Antibody Fv variants against the Pseudomonas pilus assembly protein PilZ

The target was the Pseudomonas pilus assembly protein PilZ, represented by this sequence: MSATSVNSPAQLDYGLDTPTGRITRSAECRIGLEQVENDPFCFAIRVPAPLPEDLEQARTLVLRVEGRRLQGTVRHSERLEDDSLRLVVEPD

The starting Fv, numbered sequentially along each chain, was: VH: QVQLVQSGAEVKKPGSSVKVSCKASGGTFSDFLSHWVRQAPGQGLEYLGYIFLFFDSDNYNEKFKGRVTITADKSTSTAYMELSSLRSEDTAVYYCARDLAYSIFHVLDYWGQGTMVTVSS VL: DVVMTQSPLSLPVTLGQPASISCRSSQSLVLASGKSNLYWFQQRPGQSPRRLIYKASNRDSGVPDRFSGSGSGTDFTLKISRVEAEDVGVYYCMQATQGPITFGQGTKLEIK

The predicted pose of the binder on its target:
Amino acid sequence: MSATSVNSPAQLDYGLDTPTGRITRSAECRIGLEQVENDPFCFAIRVPAPLPEDLEQARTLVLRVEGRRLQGTVRHSERLEDDSLRLVVEPD
Amino acid sequence: QVQLVQSGAEVKKPGSSVKVSCKASGGTFSDFLSHWVRQAPGQGLEYLGYIFLFFDSDNYNEKFKGRVTITADKSTSTAYMELSSLRSEDTAVYYCARDLAYSIFHVLDYWGQGTMVTVSS
Amino acid sequence: DVVMTQSPLSLPVTLGQPASISCRSSQSLVLASGKSNLYWFQQRPGQSPRRLIYKASNRDSGVPDRFSGSGSGTDFTLKISRVEAEDVGVYYCMQATQGPITFGQGTKLEIK
Repeated sequence: MSATSVNSPAQLDYGLDTPTGRITRSAECRIGLEQVENDPFCFAIRVPAPLPEDLEQARTLVLRVEGRRLQGTVRHSERLEDDSLRLVVEPD
Repeated sequence: QVQLVQSGAEVKKPGSSVKVSCKASGGTFSDFLSHWVRQAPGQGLEYLGYIFLFFDSDNYNEKFKGRVTITADKSTSTAYMELSSLRSEDTAVYYCARDLAYSIFHVLDYWGQGTMVTVSS
Repeated sequence: DVVMTQSPLSLPVTLGQPASISCRSSQSLVLASGKSNLYWFQQRPGQSPRRLIYKASNRDSGVPDRFSGSGSGTDFTLKISRVEAEDVGVYYCMQATQGPITFGQGTKLEIK
């Protein structure tokens, strides 16, 4: 069985749309990195609560984790039962 | 400069297994995905599957599910593909390929030199 | 599985003349970003495939600017503005929008 990281320190830079234009926010948090089933292109991250401000509205994401930089467009996000957020990201 | 170097050609009998290695060098080995593709003589490219090396997560083309196993050893920067229950139809060149770019990830970016596997009785 | 269909399968061309290869997918390749997850590869005789174009229209580093990709959704084209002897080989389109990754049948480019 494959394993996923469920608690890695990460830096998130995320873009979101506002009525006056696109803005970028930054946060440091712990994340889990997950594969997307039957999709070798996308990746997913799970961010535990409390969530960084406006992360649910993120349209773009730059993730720095374990010495890697991953960048992409948020395909969708989902608030889970434990109040964590799962974001599915298409790499740029 | 990333290079992918594969193990040498193999001749196998039907019903046996083959394990092909693919060693990465010349760059940061923090591979996001390691892919395997094959090409029968005179034919096109056929995708086998991948491993997500970051967390040892794998996925296989359903056509080969149950016969293919993809693994990796981060300490040696090497990925492996094993195909079991070999048939003459499995005769092909087997390629590894990796998605390894700093801030830009693009599928099947770097390719190994290929490993010829010949299955004959 | 997403079926990728190339035409022509054989493409004889005169040195210095343009070449055009068509690729069609059975399903839309459009991503959430609006880009199409379509790739072009070149395989010279006796060599491993080499990626030329990513996400339909973006040329990889080191690929000559005589190569260009266009199209979106389901219909894509690879063009070579002036064919050179080194361009001989087989060209493949590939999609990565849905698993499994699938390739077109290949187009064999030859100098006539």

All structures and effects on binding were computed predictions, not measurements.

In round 1, the heavy-chain F55A variant showed poorer predicted binding than the starting design, which remained the current lead. Phe55, in CDR-H2, had rested against target Ala3, Thr4 and Leu33. With alanine the complex could not be modelled reliably, perhaps because a methyl group could not cover this largely nonpolar patch.

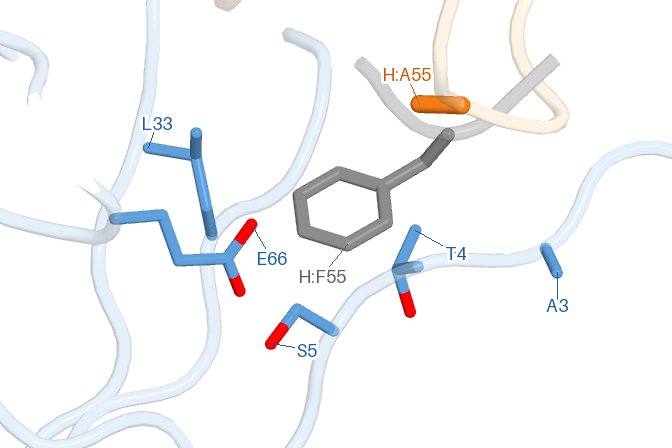
Heavy-chain F55A, laid onto the earlier design's pose, with the old side chain in gray, the new one in orange and target residues including Ala3, Thr4 and Leu33 in blue. Each close-up shows one of several predicted models, with close polar atoms joined by dashes; a bond that most other predictions lack is treated as absent in the text.

In round 2, predicted binding after heavy-chain Y50L was worse than that of the current lead. The CDR-H2 tyrosine had lain against target Pro40, whereas the variant had no dependable placement. Aromatic rings pair well with proline, and leucine may have been a poor substitute.

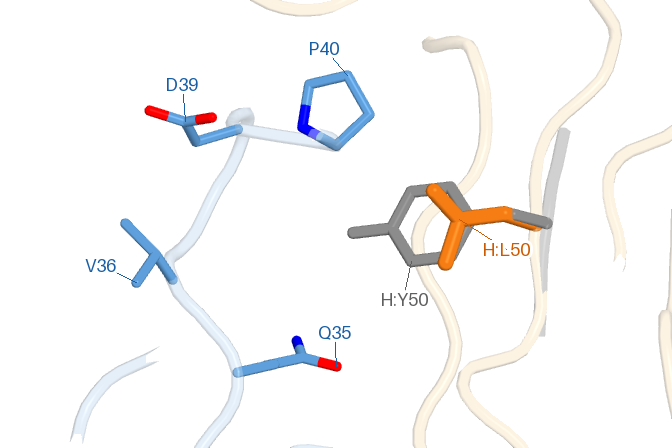
Heavy-chain Y50L beside target Gln35, Asp39 and Pro40.

Where heavy-chain D31Q was made, in round 3, computed affinity was preserved. In CDR-H1, Asp31 had only grazed target Arg68, and the longer glutamine settled against it. Closer packing may have offset the loss of a complementary charge. The change was not kept.

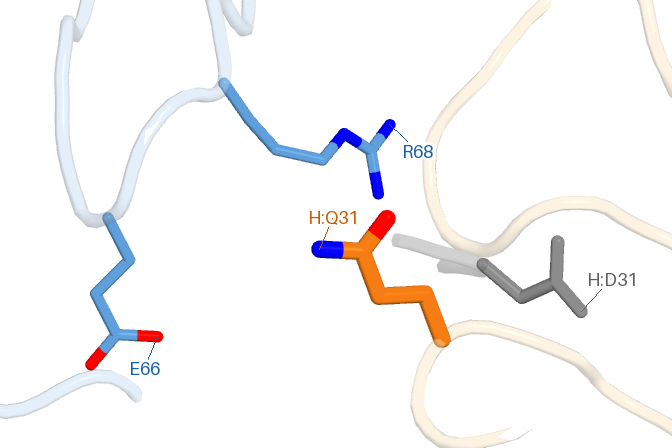
Heavy-chain D31Q with target Glu66 and Arg68.

The heavy-chain F54Q variant of round 4 showed essentially unchanged predicted binding and was set aside. Phe54 in CDR-H2 had leaned on target Leu33, while glutamine merely brushed target Ser5, Leu33 and Arg68. This ring therefore seemed to contribute little in the starting design.

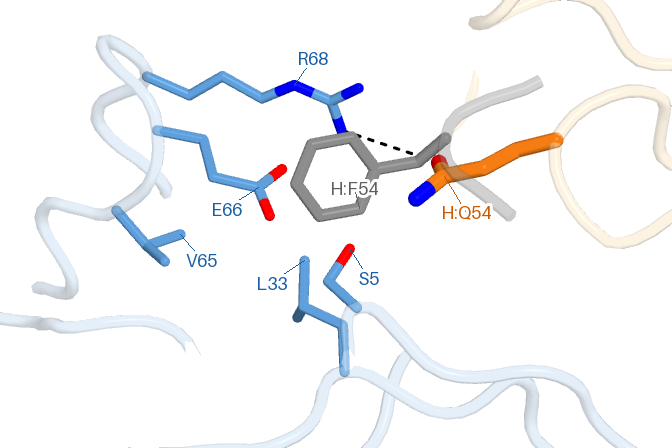
Heavy-chain F54Q near target Ser5, Leu33 and Arg68.

In round 5, modelled binding after heavy-chain F52I was on par with that of the current lead, which was retained. The CDR-H2 phenylalanine had packed against target Gln35, and isoleucine made only glancing contact with target Gln35 and Pro40. A smaller hydrophobic side chain apparently sufficed here.

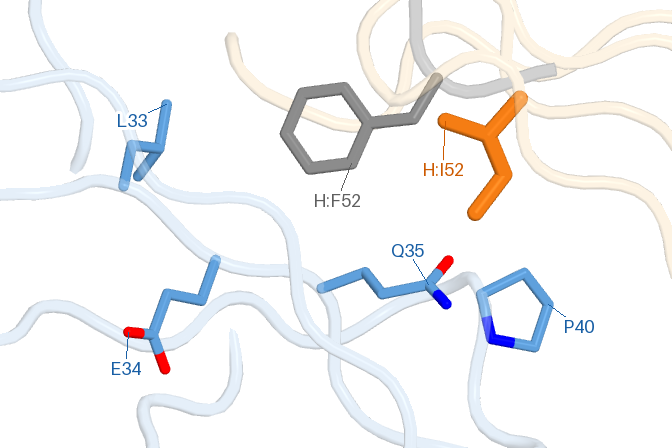
Heavy-chain F52I with target Gln35 and Pro40.

Where heavy-chain H106P was made, in round 6, predicted affinity fell steeply. His106 in CDR-H3 had scarcely reached target Asp92, and the variant could not be placed with confidence. So faint a contact did not explain the loss. Proline, which restricts the backbone and lacks an amide hydrogen, may have distorted the loop.

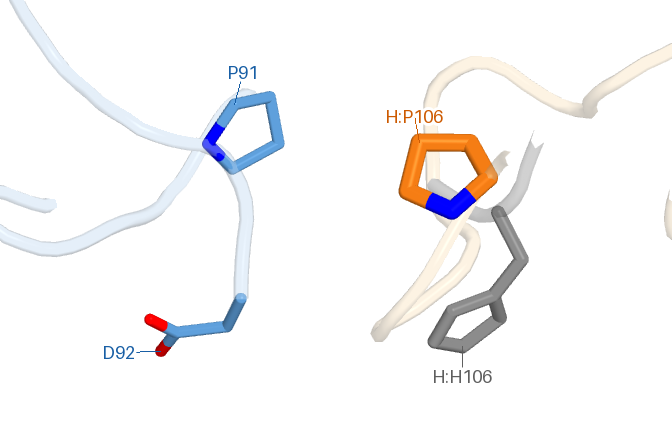
Heavy-chain H106P near target Pro91 and Asp92.

In round 7, the light-chain K55V variant showed far poorer computed binding. Lys55 in CDR-L2 had lain along target Phe41 and hydrogen-bonded to the backbone of target Pro91. No reliable arrangement emerged with valine, whose short side chain could not donate that bond and probably lacked the reach for the packing.

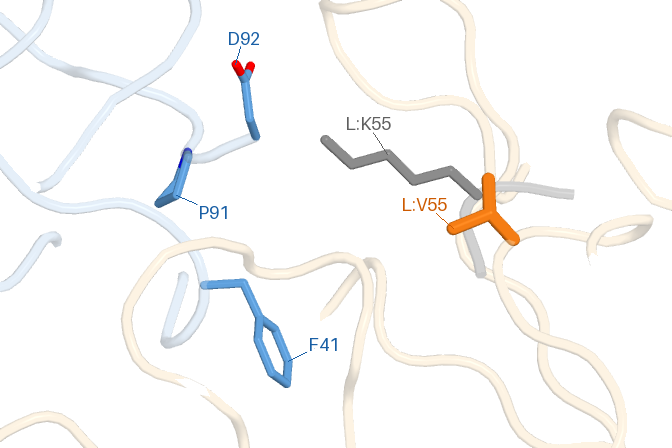
Light-chain K55V beside target Phe41, Pro91 and Asp92.

In round 8, predicted binding after heavy-chain D99H was better than that of the current lead, and the change was carried forward. Asp99 in CDR-H3 had made no consistent contact, whereas histidine packed against target Pro40 and Phe41. A largely neutral ring plausibly suited this nonpolar pair better than a carboxylate. The Fv also shifted on the target, and heavy-chain Phe55 lost its contact with target Leu33, so the effect may not have been purely local.

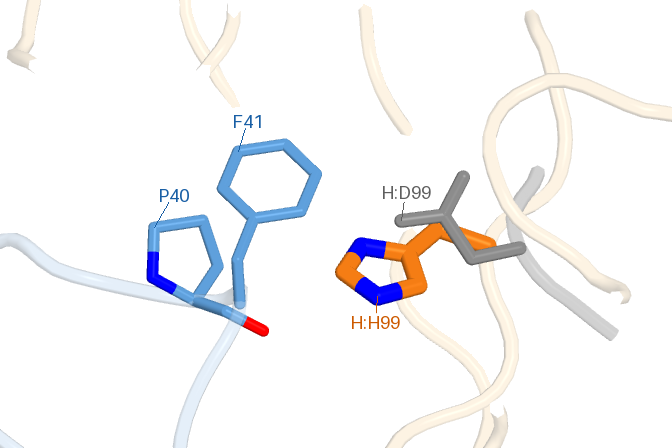
Heavy-chain D99H with target Pro40 and Phe41, the old binder laid onto the new pose.

Where heavy-chain D31Y was made, in round 9, expected affinity dropped sharply. In the current lead, CDR-H1 Asp31 now formed a salt bridge with target Arg68. Tyrosine hydrogen-bonded to that arginine and packed against it, but apparently could not replace the charge pairing. Neutral glutamine had been tolerated before the bridge formed, which fitted this reading, although the bulk of tyrosine may also have mattered.

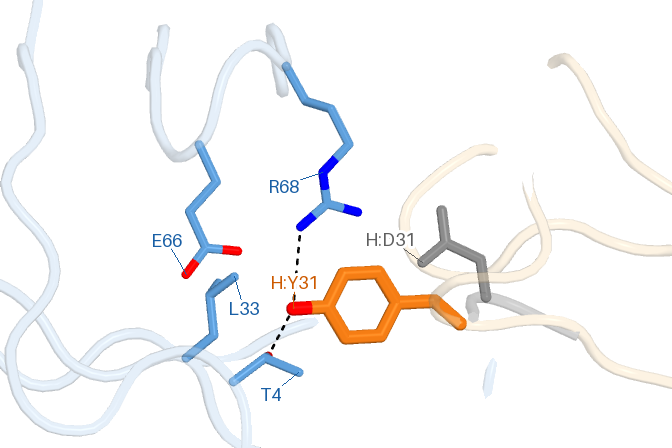
Heavy-chain D31Y among target Leu33, Glu66 and Arg68.

The heavy-chain I104Y variant of round 10 showed about the same predicted binding and was not adopted. Ile104 in CDR-H3 had contacted target Pro91 and Asp92, while tyrosine covered target Phe41, Glu90 and Pro91. Heavy-chain Tyr102 gained a backbone-to-backbone hydrogen bond with target Pro40 and contact with target Cys42. Meanwhile, heavy-chain Phe55 parted from target Glu34, and light-chain Ile101 from target Phe41. The gains and losses seemed to cancel.

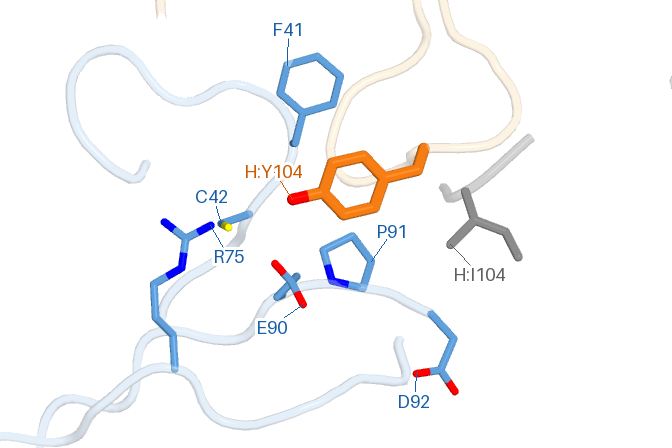
Heavy-chain I104Y with target Phe41, Glu90, Pro91 and Asp92.

In round 11, computed binding after heavy-chain Y102E was much worse than that of the current lead. The CDR-H3 tyrosine had sat on target Phe43 and Leu70, both in strands. Glutamate held no stable contact, and the Fv moved. A carboxylate is costly to strip of water and was probably ill suited to this hydrophobic surface.

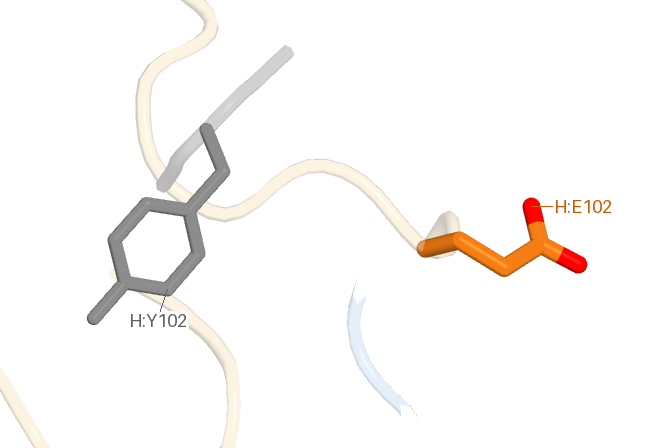
Heavy-chain Y102E, with the old binder laid onto the new pose and no target residue near enough to be drawn.

Where heavy-chain Y50I was made, in round 12, predicted affinity declined greatly. Tyr50 had still rested on target Pro40, and the isoleucine variant gave no trustworthy model of the complex. Together with the leucine result, this suggested that aliphatic side chains could not stand in for tyrosine at this CDR-H2 position.

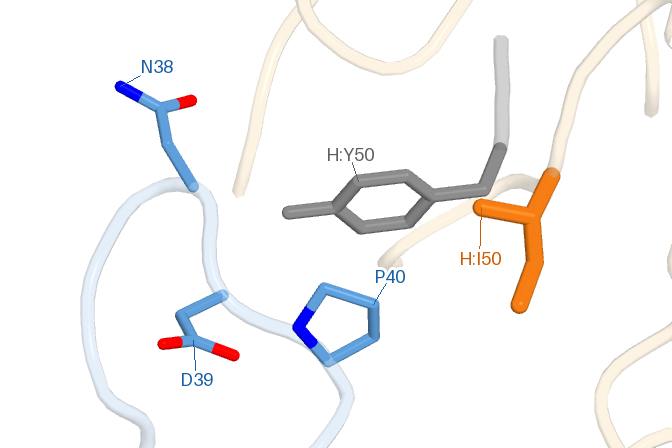
Heavy-chain Y50I beside target Asn38, Asp39 and Pro40.

In round 13, the heavy-chain I104L variant showed better predicted binding and became the current lead. Leucine kept the contacts of isoleucine with target Pro91 and Asp92, reached target Phe41 and formed a backbone-to-backbone hydrogen bond with Asp92. Elsewhere, heavy-chain Phe55 gained contact with target Thr4, and light-chain Ala32 with target Thr73. Tyrosine had also reached Phe41 without benefit, so the gain may have come from leucine's shape letting the CDR-H3 backbone settle against the target.

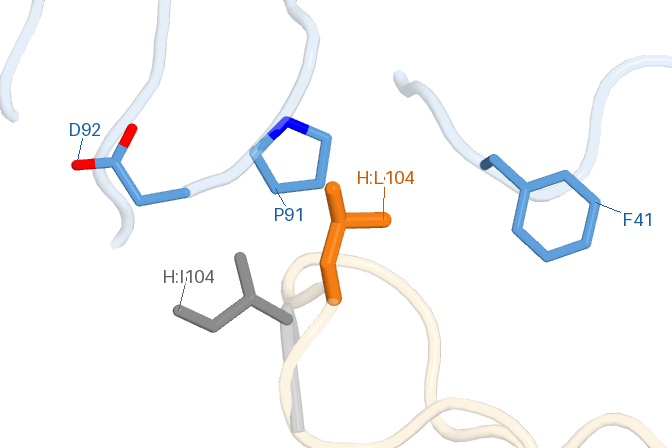
Heavy-chain I104L with target Phe41, Pro91 and Asp92.

In round 14, modelled binding after heavy-chain Y102R was far worse than that of the current lead. Like the CDR-H3 tyrosine, arginine lay against target Phe43 and Leu70, but it brought a positive charge close to target Arg68. Repulsion probably contributed. Since glutamate had also fared badly, the site appeared to prefer an uncharged ring to either charge.

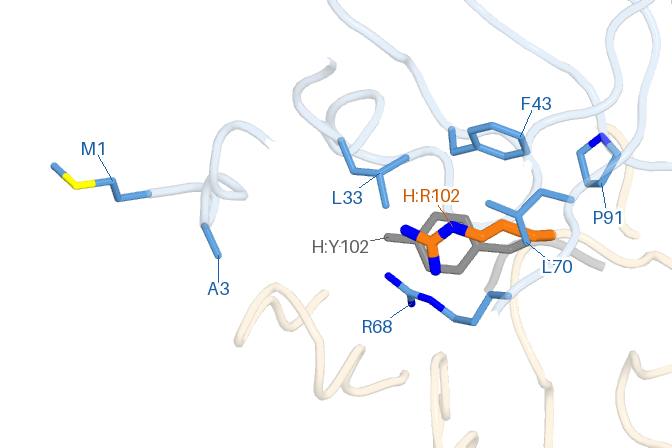
Heavy-chain Y102R among target Phe43, Arg68 and Leu70.

Where heavy-chain A101F was made, in round 15, predicted affinity climbed, and the change was kept. Ala101 in CDR-H3 had lacked any persistent contact, whereas phenylalanine reached target Phe43, plausibly adding favorable aromatic packing. Heavy-chain Asp31, Phe52 and Phe54 also gained packing against target Arg68, Pro40 and Leu33, respectively. Packing was lost between heavy-chain Leu104 and target Asp92, and between light-chain Ala32 and target Thr73.

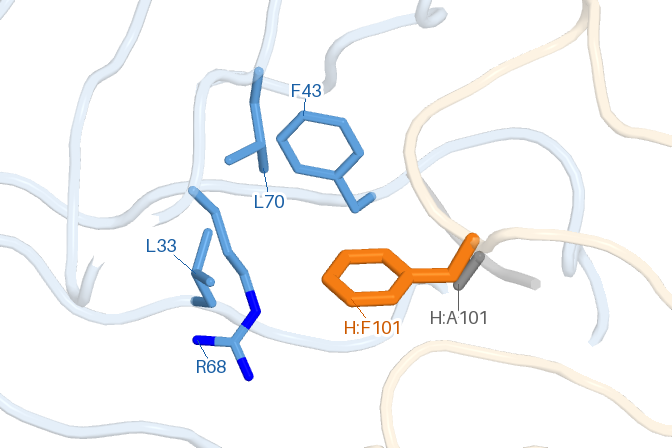
Heavy-chain A101F with target Leu33, Phe43, Arg68 and Leu70.

The best design combined heavy-chain D99H, A101F and I104L, all in CDR-H3. Its interface was modelled with confidence, and its predicted binding was far better than that of the start. Its sequence was: VH: QVQLVQSGAEVKKPGSSVKVSCKASGGTFSDFLSHWVRQAPGQGLEYLGYIFLFFDSDNYNEKFKGRVTITADKSTSTAYMELSSLRSEDTAVYYCARHLFYSLFHVLDYWGQGTMVTVSS VL: DVVMTQSPLSLPVTLGQPASISCRSSQSLVLASGKSNLYWFQQRPGQSPRRLIYKASNRDSGVPDRFSGSGSGTDFTLKISRVEAEDVGVYYCMQATQGPITFGQGTKLEIK

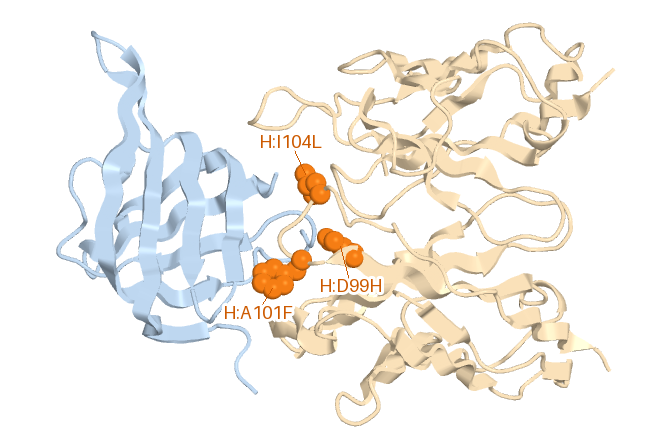
The whole final complex, with the target in pale blue, the binder in pale orange and side chains differing from the start as orange spheres.

Overall, the predictions favored rings and nonpolar side chains over target Pro40, Phe41, Phe43 and Leu70. On the heavy chain, this meant Tyr50 against Pro40, His99 against Pro40 and Phe41, Phe101 against Phe43, and Tyr102 against Leu70 and target Arg68. They also favored heavy-chain Leu104 on target Phe41 and Pro91 with its backbone bonded to target Asp92, heavy-chain Phe55 over target Ala3 and Leu33, and heavy-chain Asp31 paired with Arg68. Light-chain Lys55 was preferred to valine in the starting design, although it was not among the final contacts. Heavy-chain positions 52 and 54 had tolerated isoleucine and glutamine, respectively, in that same background.

On the heavy chain, the predictions argued against either charge at 102, aliphatic replacements at 50, truncation at 55, proline at 106, and exchanging the salt-bridged aspartate at 31 for tyrosine.